Fitting a nanobody to a gamma-glutamylcyclotransferase family protein

A surface that mixes hydrocarbon with polar groups poses a chemical problem: a binder must cover the oily parts without leaving charges and hydrogen-bonding groups stripped of water and unpaired. The target here, a gamma-glutamylcyclotransferase family protein from Oscillospiraceae, offered such a surface, spread over helices and neighbouring loops. The binder was a nanobody, with three variable loops, CDR1 to CDR3, on a supporting framework. All structures were generated by a model, and all binding effects were predicted from them rather than measured.

Target sequence: MYVFVYGSLMRGYWNHPLLDNEKYAGAATVKGYGLYNVASYPGVVRREGVGVRGELYDVCERTLSVLDQLEDEGDMYIRRAVTAETDEGEAEAFIYVWNGSVREDDYVPLEKLPWKPLKERLERRGLR

Starting nanobody: DVQLQASGGGSVQAGGSLRLSCVASQNILSFSVFGWYRQVPGSQRERVALIVKTVTLYAGSVEGRFTISRDNAKNSIYLQMNNLKPEDSAVYYCRAFGRGDYWGQGTQVTVSS

Here is the predicted structure of the unmutated complex.
């Protein structure tokens, strides 16, 4: 099953080790969501006319359960089904949608994605 | 900086058991993910077990034989290894990540037939 990741789970970021044994399925874009710096880590919420760039991973059910625990699924984030766009076509995937408020000042437009942590907000490598 | 100290390795006959311990220098509640990895000389480290809150993930070769657990009061992570096989012989490392990325020093496990 595919999971679309857009923050700390991406290659080179501090939570990526959770995906070490999972298959990378390429770069992707998800439309209809906007990315926000909700803390030292990002979150996405529904936003028409924009998109999010990230990475696809083919994960087993056990790894999906680990990701749900990491993302505090059902509270901090809600796992939703989405269509991700890749160079080889569309794929059905899960995304973790932020379940809190956002501020417009924290919005990161598509042209500045994939996500990068802001230096002034990153206190330590490994913040979520 | 966080330091992790792994211990509990040793020599054991096939079919035996060992319990590895990993003690953190700081409160482990500040980390999201704990794991045990192992390495045979000449190979890359391989993931053996992970724990995130209450959810565990095991390598297929150890599932049903190994159990990862945590004790927050003792700042410790454990790996109970039962029904050990010669192919389980390796240096075992504990790891904490999610907030930072830290490795313990290895502890040798040797399983003789």
């Amino acid at each position: 099953m595919y999971v679309f990741v857009y923050g700390s789970l991406m290659r080179g970021y501090w939570n990526h080790p959770l995906l070490d044994n999972e298959k990378y399925a390429g770069a992707a874009t998800v439309k209809g969501y906007g990315l926000y710096n909700v803390a030292s880590y990002p979150g996405v919420v529904r936003r028409e006319g924009v998109g999010v760039r990230g990475e696809l991973y083919d994960v087993c059910e056990r790894t999906l359960s680990v990701l749900d625990q990491l993302e505090d699924e059902g509270d901090m984030y809600i796992r939703r089904a989405v269509t991700a766009e890749t160079d080889e076509g569309e794929a059905e995937a899960f995304i973790y949608v932020w379940n809190g408020s956002v501020r417009e000042d924290d919005y990161v437009p598509l042209e500045k994605l994939p996500w990068k942590p802001l230096k002034e907000r990153l206190e330590r490598r490994g913040l979520r | 900086d966080v330091q992790l100290q792994a211990s509990g390795g040793g020599s054991v006959q096939a079919g035996g058991s060992l319990r590895l311990s990993c003690v953190a220098s700081q409160n482990i509640l500040s980390f999201s993910v704990f794991g045990w990895y192992r390495q045979v000389p000449g190979s890359q480290r391989e993931r053996v077990a992970l724990i995130v809150k209450t959810v565990t993930l095991y390598a297929g070769s150890v599932e049903g034989r190994f159990t990862i657990s945590r004790d927050n009061a003792k700042n410790s992570i454990y790996l109970q290894m039962n029904n050990l096989k010669p192919e389980d012989s390796a240096v075992y490392y504990c790891r904490a990540f999610g907030r930072g990325d830290y490795w313990g020093q290895g502890t040798q496990v040797t399983v003789s037939s």

Numbering runs sequentially along each chain, without an antibody scheme. At the start, the binder's Val33 and Leu50 rested on the target's Leu18, while CDR2 lay along the target helix bearing Val66, Gln69 and Leu70. In CDR3, Phe97 met the target's Pro17, and the Gly98 backbone hydrogen-bonded to the target's Trp14. Each variant was made from, and compared with, the best design so far, called the incumbent. All mutations were in the binder.

The first variant changed lysine 53 to glutamine, in CDR2, and computed binding stayed about level. Lys53 had lain against the target's Gln69 and formed a salt bridge with its Asp72. Glutamine gave up the charge pair but kept the packing and added a hydrogen bond to Gln69, while the binder's Val55 lost touch with that residue. One polar interaction apparently substituted for another. The starting design remained the incumbent.

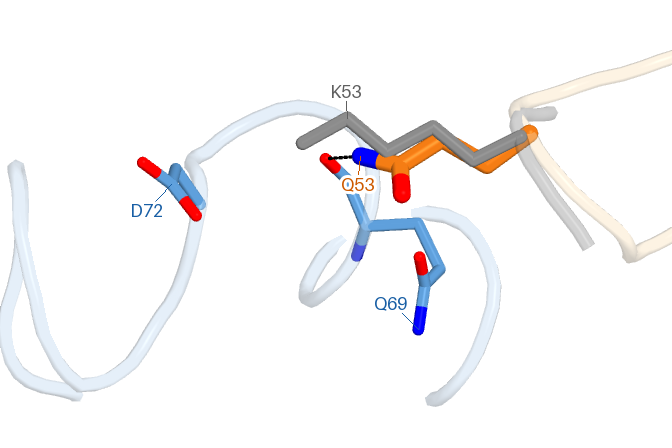
Lysine 53 to glutamine beside the target's Gln69 and Asp72, with the old side chain gray, the new one orange and target residues blue. The close-ups each come from a single predicted structure, whose polar contacts are dashed; the description keeps to bonds found in a majority of the models.

Lysine 53 to arginine, together with phenylalanine 97 to aspartate, had a strongly negative predicted effect. The model could not place this variant reliably, so there were no new contacts to read. Arginine preserves the positive charge, whereas aspartate puts a charge where an aromatic ring had covered the target's Pro17. That made aspartate the likelier cause, although the two were not separated. Both were dropped.

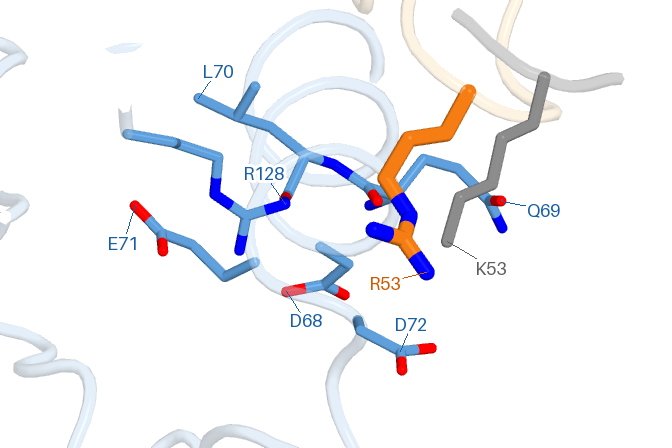
Lysine 53 to arginine, laid onto the earlier design's pose, near target residues including Gln69, Glu71 and Asp72.

Changing tyrosine 102 to glutamate, in CDR3, left computed binding essentially unchanged. Neither side chain held a lasting contact with the target, which probably explains why so large a chemical change mattered so little. Tyrosine stayed.

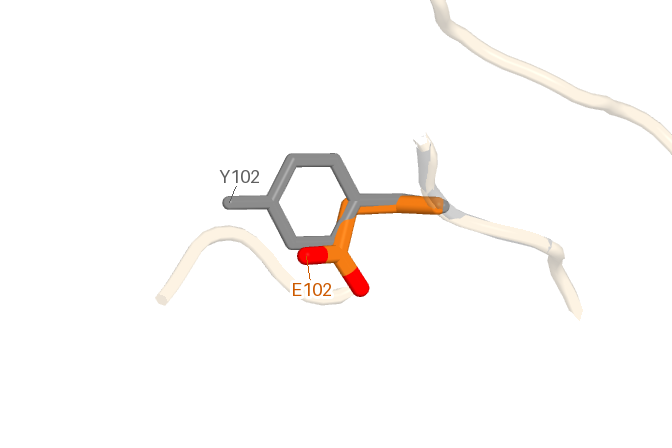
Tyrosine 102 to glutamate, with the old binder laid onto the new pose and no target residue close enough to draw.

Serine 32 to threonine in CDR1, paired with arginine 99 to lysine in CDR3, had a neutral predicted effect. Ser32 had only grazed the target's Leu70, and threonine made no persistent contact. Neither basic residue at 99 engaged the target in this design. These conservative mutations were not kept.

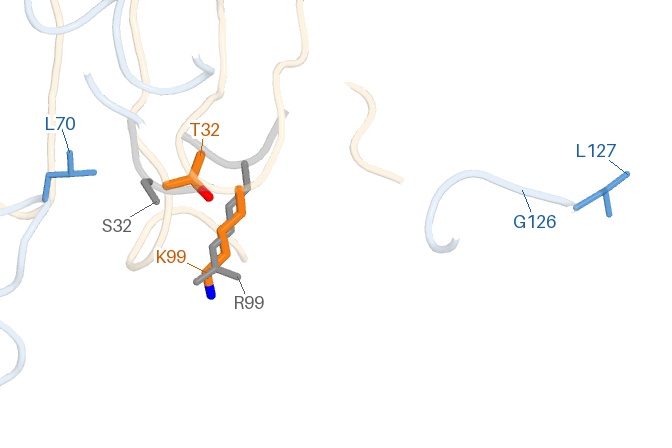
Serine 32 to threonine and arginine 99 to lysine, shown with the target's Leu70, Gly126 and Leu127.

With valine 55 to glutamine in CDR2 and glycine 100 to glutamate in CDR3, computed binding again held steady. Gln55 retained valine's packing on the target's Val66 and Gln69, reached Ser65, and added a backbone hydrogen bond to Gln69. The binder's Thr54 also began hydrogen-bonding to Gln69, while position 100 stayed out of contact. The new polar bonds may merely have replaced bonds to water. The incumbent stood.

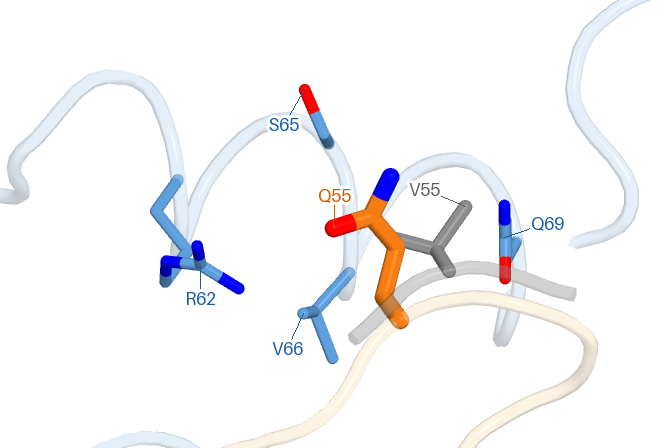
Valine 55 to glutamine beside the target's Arg62, Ser65, Val66 and Gln69.

Valine 33 to isoleucine in CDR1, with leucine 50 to isoleucine in CDR2, made no clear difference to computed binding. The longer Ile33 touched the target's Leu70 as well as Leu18, but Ile50 largely lost leucine's hold on Leu18. The binder's framework Arg47 gained a hydrogen bond to the Leu18 backbone. Gains and losses may have cancelled, and neither mutation was adopted.

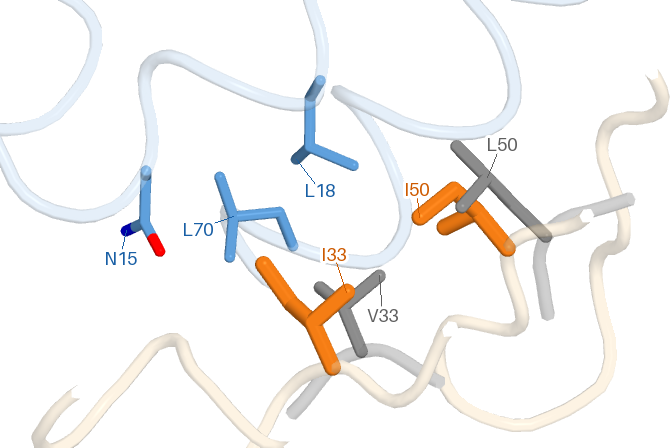
Valine 33 to isoleucine and leucine 50 to isoleucine, near the target's Asn15, Leu18 and Leu70.

Serine 32 to methionine and valine 55 to alanine came next, and computed binding went up. Methionine lost serine's faint contact with the target's Leu70 and found no stable replacement. Alanine packed against the target's Val66 and Gln69, as valine had, suggesting that a methyl group sufficed there. The contacts did not explain the gain or assign it to either mutation. Both entered the new incumbent.

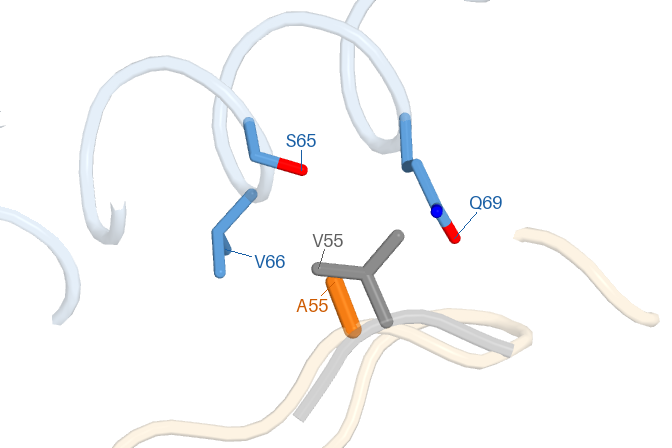
Valine 55 to alanine against the target's Ser65, Val66 and Gln69.

For glycine 100 to histidine, the predicted effect was large and positive. Glycine had brushed the target's Trp14, yet histidine had no regular partner. The changes lay elsewhere: the binder's Arg99 now packed on Trp14 and its Val52 on Leu70, while Phe97 left the target's Asn15 and Gly98 lost its backbone bond to Trp14. Replacing flexible glycine may have favored a different CDR3 shape, though the earlier glutamate, in its paired variant, had brought no gain. His100 was carried forward.

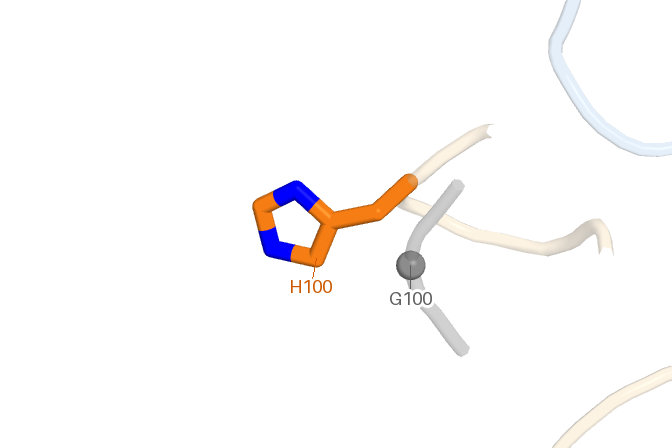
Glycine 100 to histidine, with no target residue near enough to draw.

Computed binding went up when phenylalanine 34 was changed to leucine, in CDR1. Neither residue was in sustained contact with the target, but the binder's Arg99 gained a hydrogen bond to the backbone of the target's Ser40. Perhaps the smaller side chain altered packing within the nanobody and let CDR3 settle differently. This variant became the incumbent.

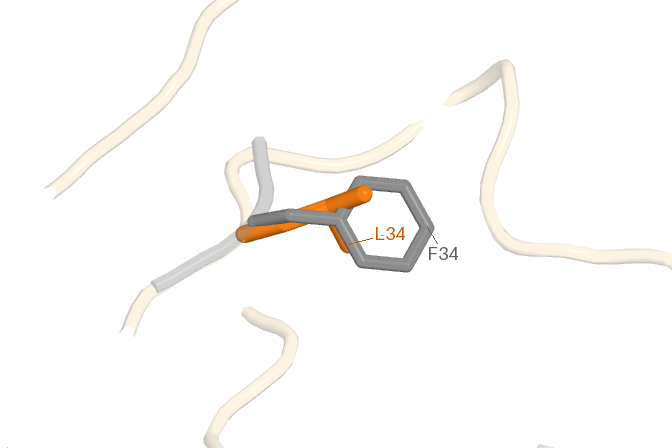
Phenylalanine 34 to leucine, with no target residue within drawing range.

Methionine 32 to serine, combined with valine 33 to alanine, had a positive predicted effect. Where methionine had lacked a partner, the restored serine hydrogen-bonded to the target's Asn15. Alanine kept only a light touch on the target's Leu18, and a hydrogen bond from the binder's Arg47 to that residue's backbone disappeared. Less bulk may have let the hydroxyl approach the asparagine amide, but neither mutation was tested alone. Both were kept.

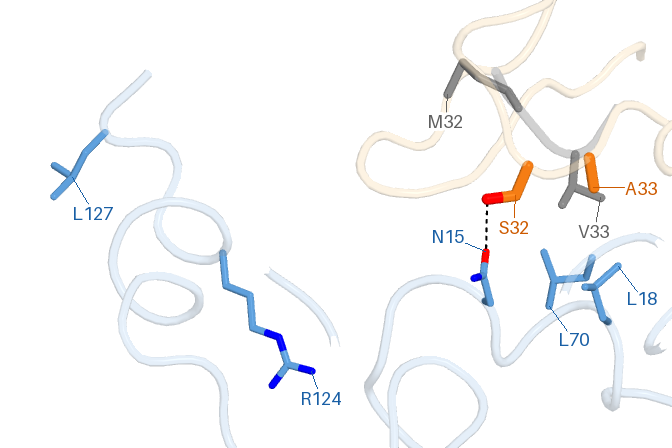
Methionine 32 to serine and valine 33 to alanine, with target residues including Asn15, Leu18 and Leu70.

Alanine 55 to proline sent computed binding sharply down. Proline still packed on the target's Val66 and Gln69, and added Ser65. However, the binder's Val52 left Leu70, and its Lys53 lost both the Asp72 salt bridge and a hydrogen bond to the Gln69 backbone. Proline restricts backbone angles and lacks an amide hydrogen, so it probably distorted CDR2 in a way that valine, glutamine and alanine had not. Ala55 stayed.

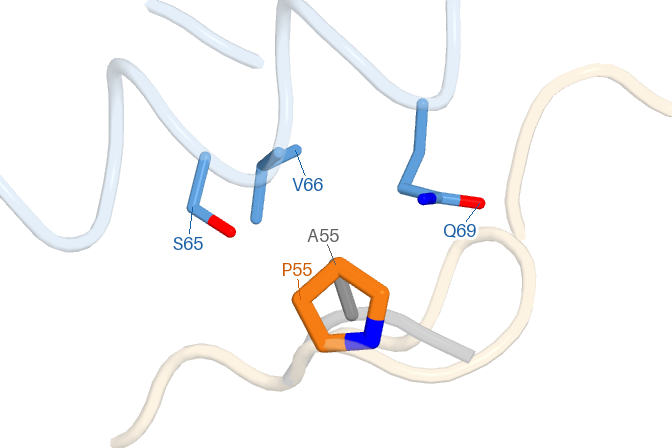
Alanine 55 to proline next to the target's Ser65, Val66 and Gln69.

The predicted effect of glycine 98 to valine, in CDR3, was strongly negative. Glycine had lightly touched the target's Trp14 and Asn15. Valine made a backbone hydrogen bond to Trp14, but the binder's Arg99 lost its bond to the Ser40 backbone. A branched side chain may have strained the loop, and the incumbent kept its glycine.

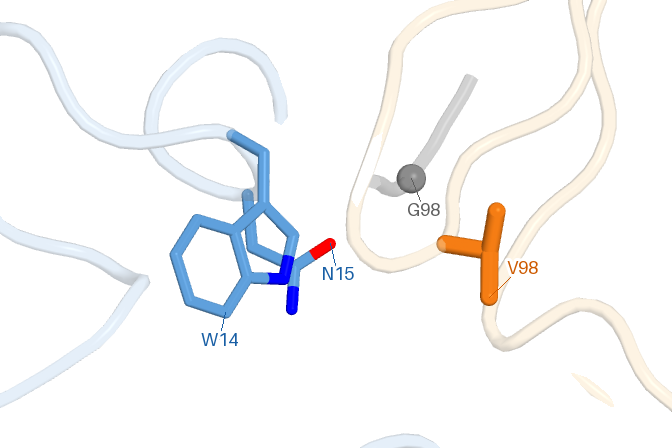
Glycine 98 to valine beside the target's Trp14 and Asn15.

After arginine 95 to serine, also in CDR3, computed binding fell steeply. Arginine's long side chain had rested on the target's Pro17, a contact that short serine did not keep. The binder's Arg99 also came away from Trp14 and Ser40, and new contacts from its Arg47 to the target's Leu18 backbone and Asp20 did not compensate. Arg95 seemed both to cover the proline and to support the loop, and it was retained.

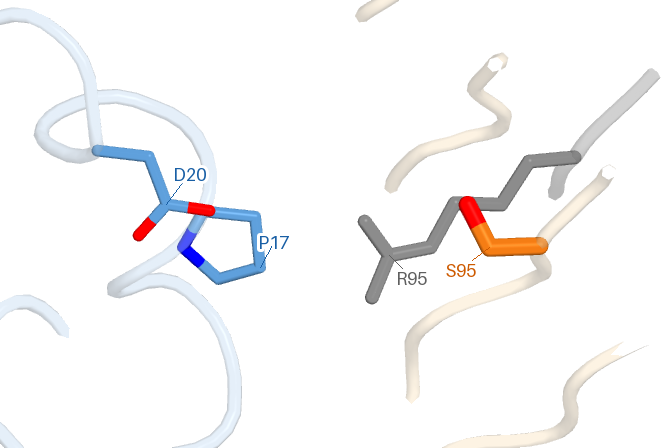
Arginine 95 to serine near the target's Pro17 and Asp20.

Glycine 98 to isoleucine drove computed binding far down. Like valine, isoleucine traded glycine's light contacts for a backbone hydrogen bond to the target's Trp14. This time Arg99 kept its contacts, so losing the Ser40 bond could not explain both results. A need for glycine's small size or backbone freedom fitted better. The mutation was discarded.

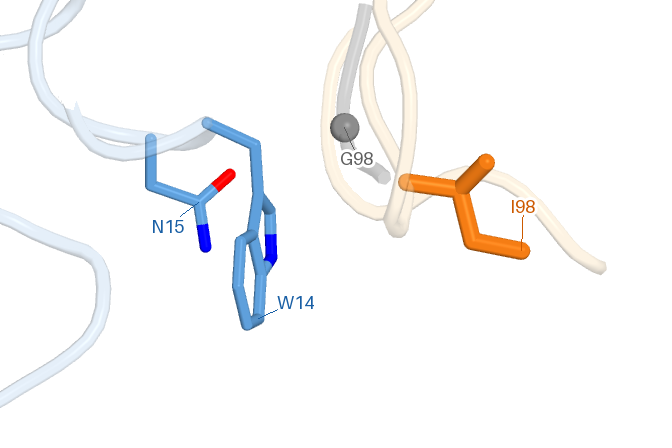
Glycine 98 to isoleucine beside the target's Trp14 and Asn15.

Histidine 100 to arginine had no appreciable predicted effect. Neither residue bore consistently on the target, suggesting that histidine's earlier benefit did not depend on its ring. The incumbent was unchanged.

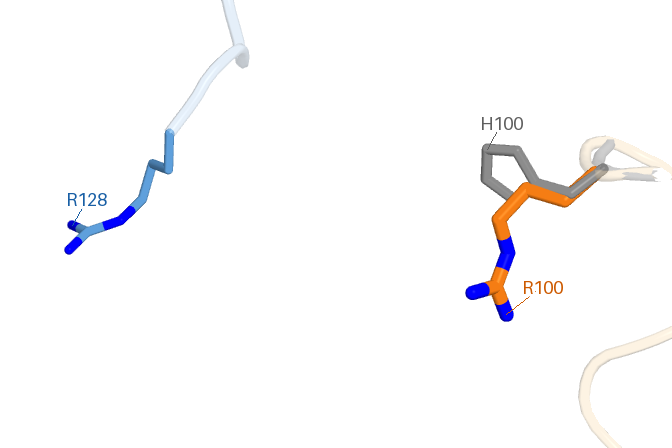
Histidine 100 to arginine, shown with the target's Arg128.

The best design overall was therefore the incumbent formed when Ser32 was restored. It differed from the start by Ala33, Leu34, Ala55 and His100. Its computed binding was far above the start's, and its interface was modelled with confidence.

Final nanobody: DVQLQASGGGSVQAGGSLRLSCVASQNILSFSALGWYRQVPGSQRERVALIVKTATLYAGSVEGRFTISRDNAKNSIYLQMNNLKPEDSAVYYCRAFGRHDYWGQGTQVTVSS

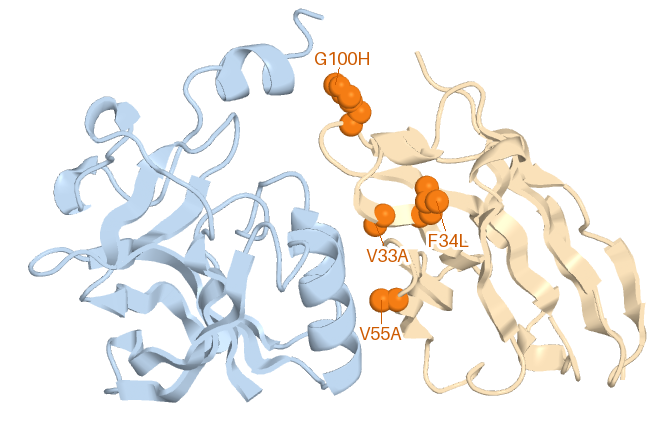
The whole final complex, with the target pale blue, the binder pale orange and side chains that differ from the start as orange spheres.

For this target, the predictions favored a nonpolar centre with polar partners around it. The binder's Leu50, Val52 and Phe97 covered the target's Leu18, with Val52 also meeting Val66, Gln69 and Leu70. Phe97 and the long Arg95 covered Pro17, and Ala55 and Leu57 lay along the helix from Arg62 to Gln69. Around them, the binder's Ser32 offered a hydroxyl to Asn15, Arg99 packed on Trp14 and hydrogen-bonded to Ser40, and framework Glu63 paired with Arg62. Lys53 paired with Asp72, though glutamine had served about equally well in the starting design.

The predictions also favored glycine at binder position 98, leucine at 34, histidine or arginine at 100 and, on the evidence of paired mutations only, alanine at 33 and 55. They argued against proline at 55, branched side chains at 98, shortening Arg95 to serine and, less certainly, an acid at 97. Extra contacts alone were a poor guide, and residues that never settled on the target could matter greatly, probably by positioning those that did.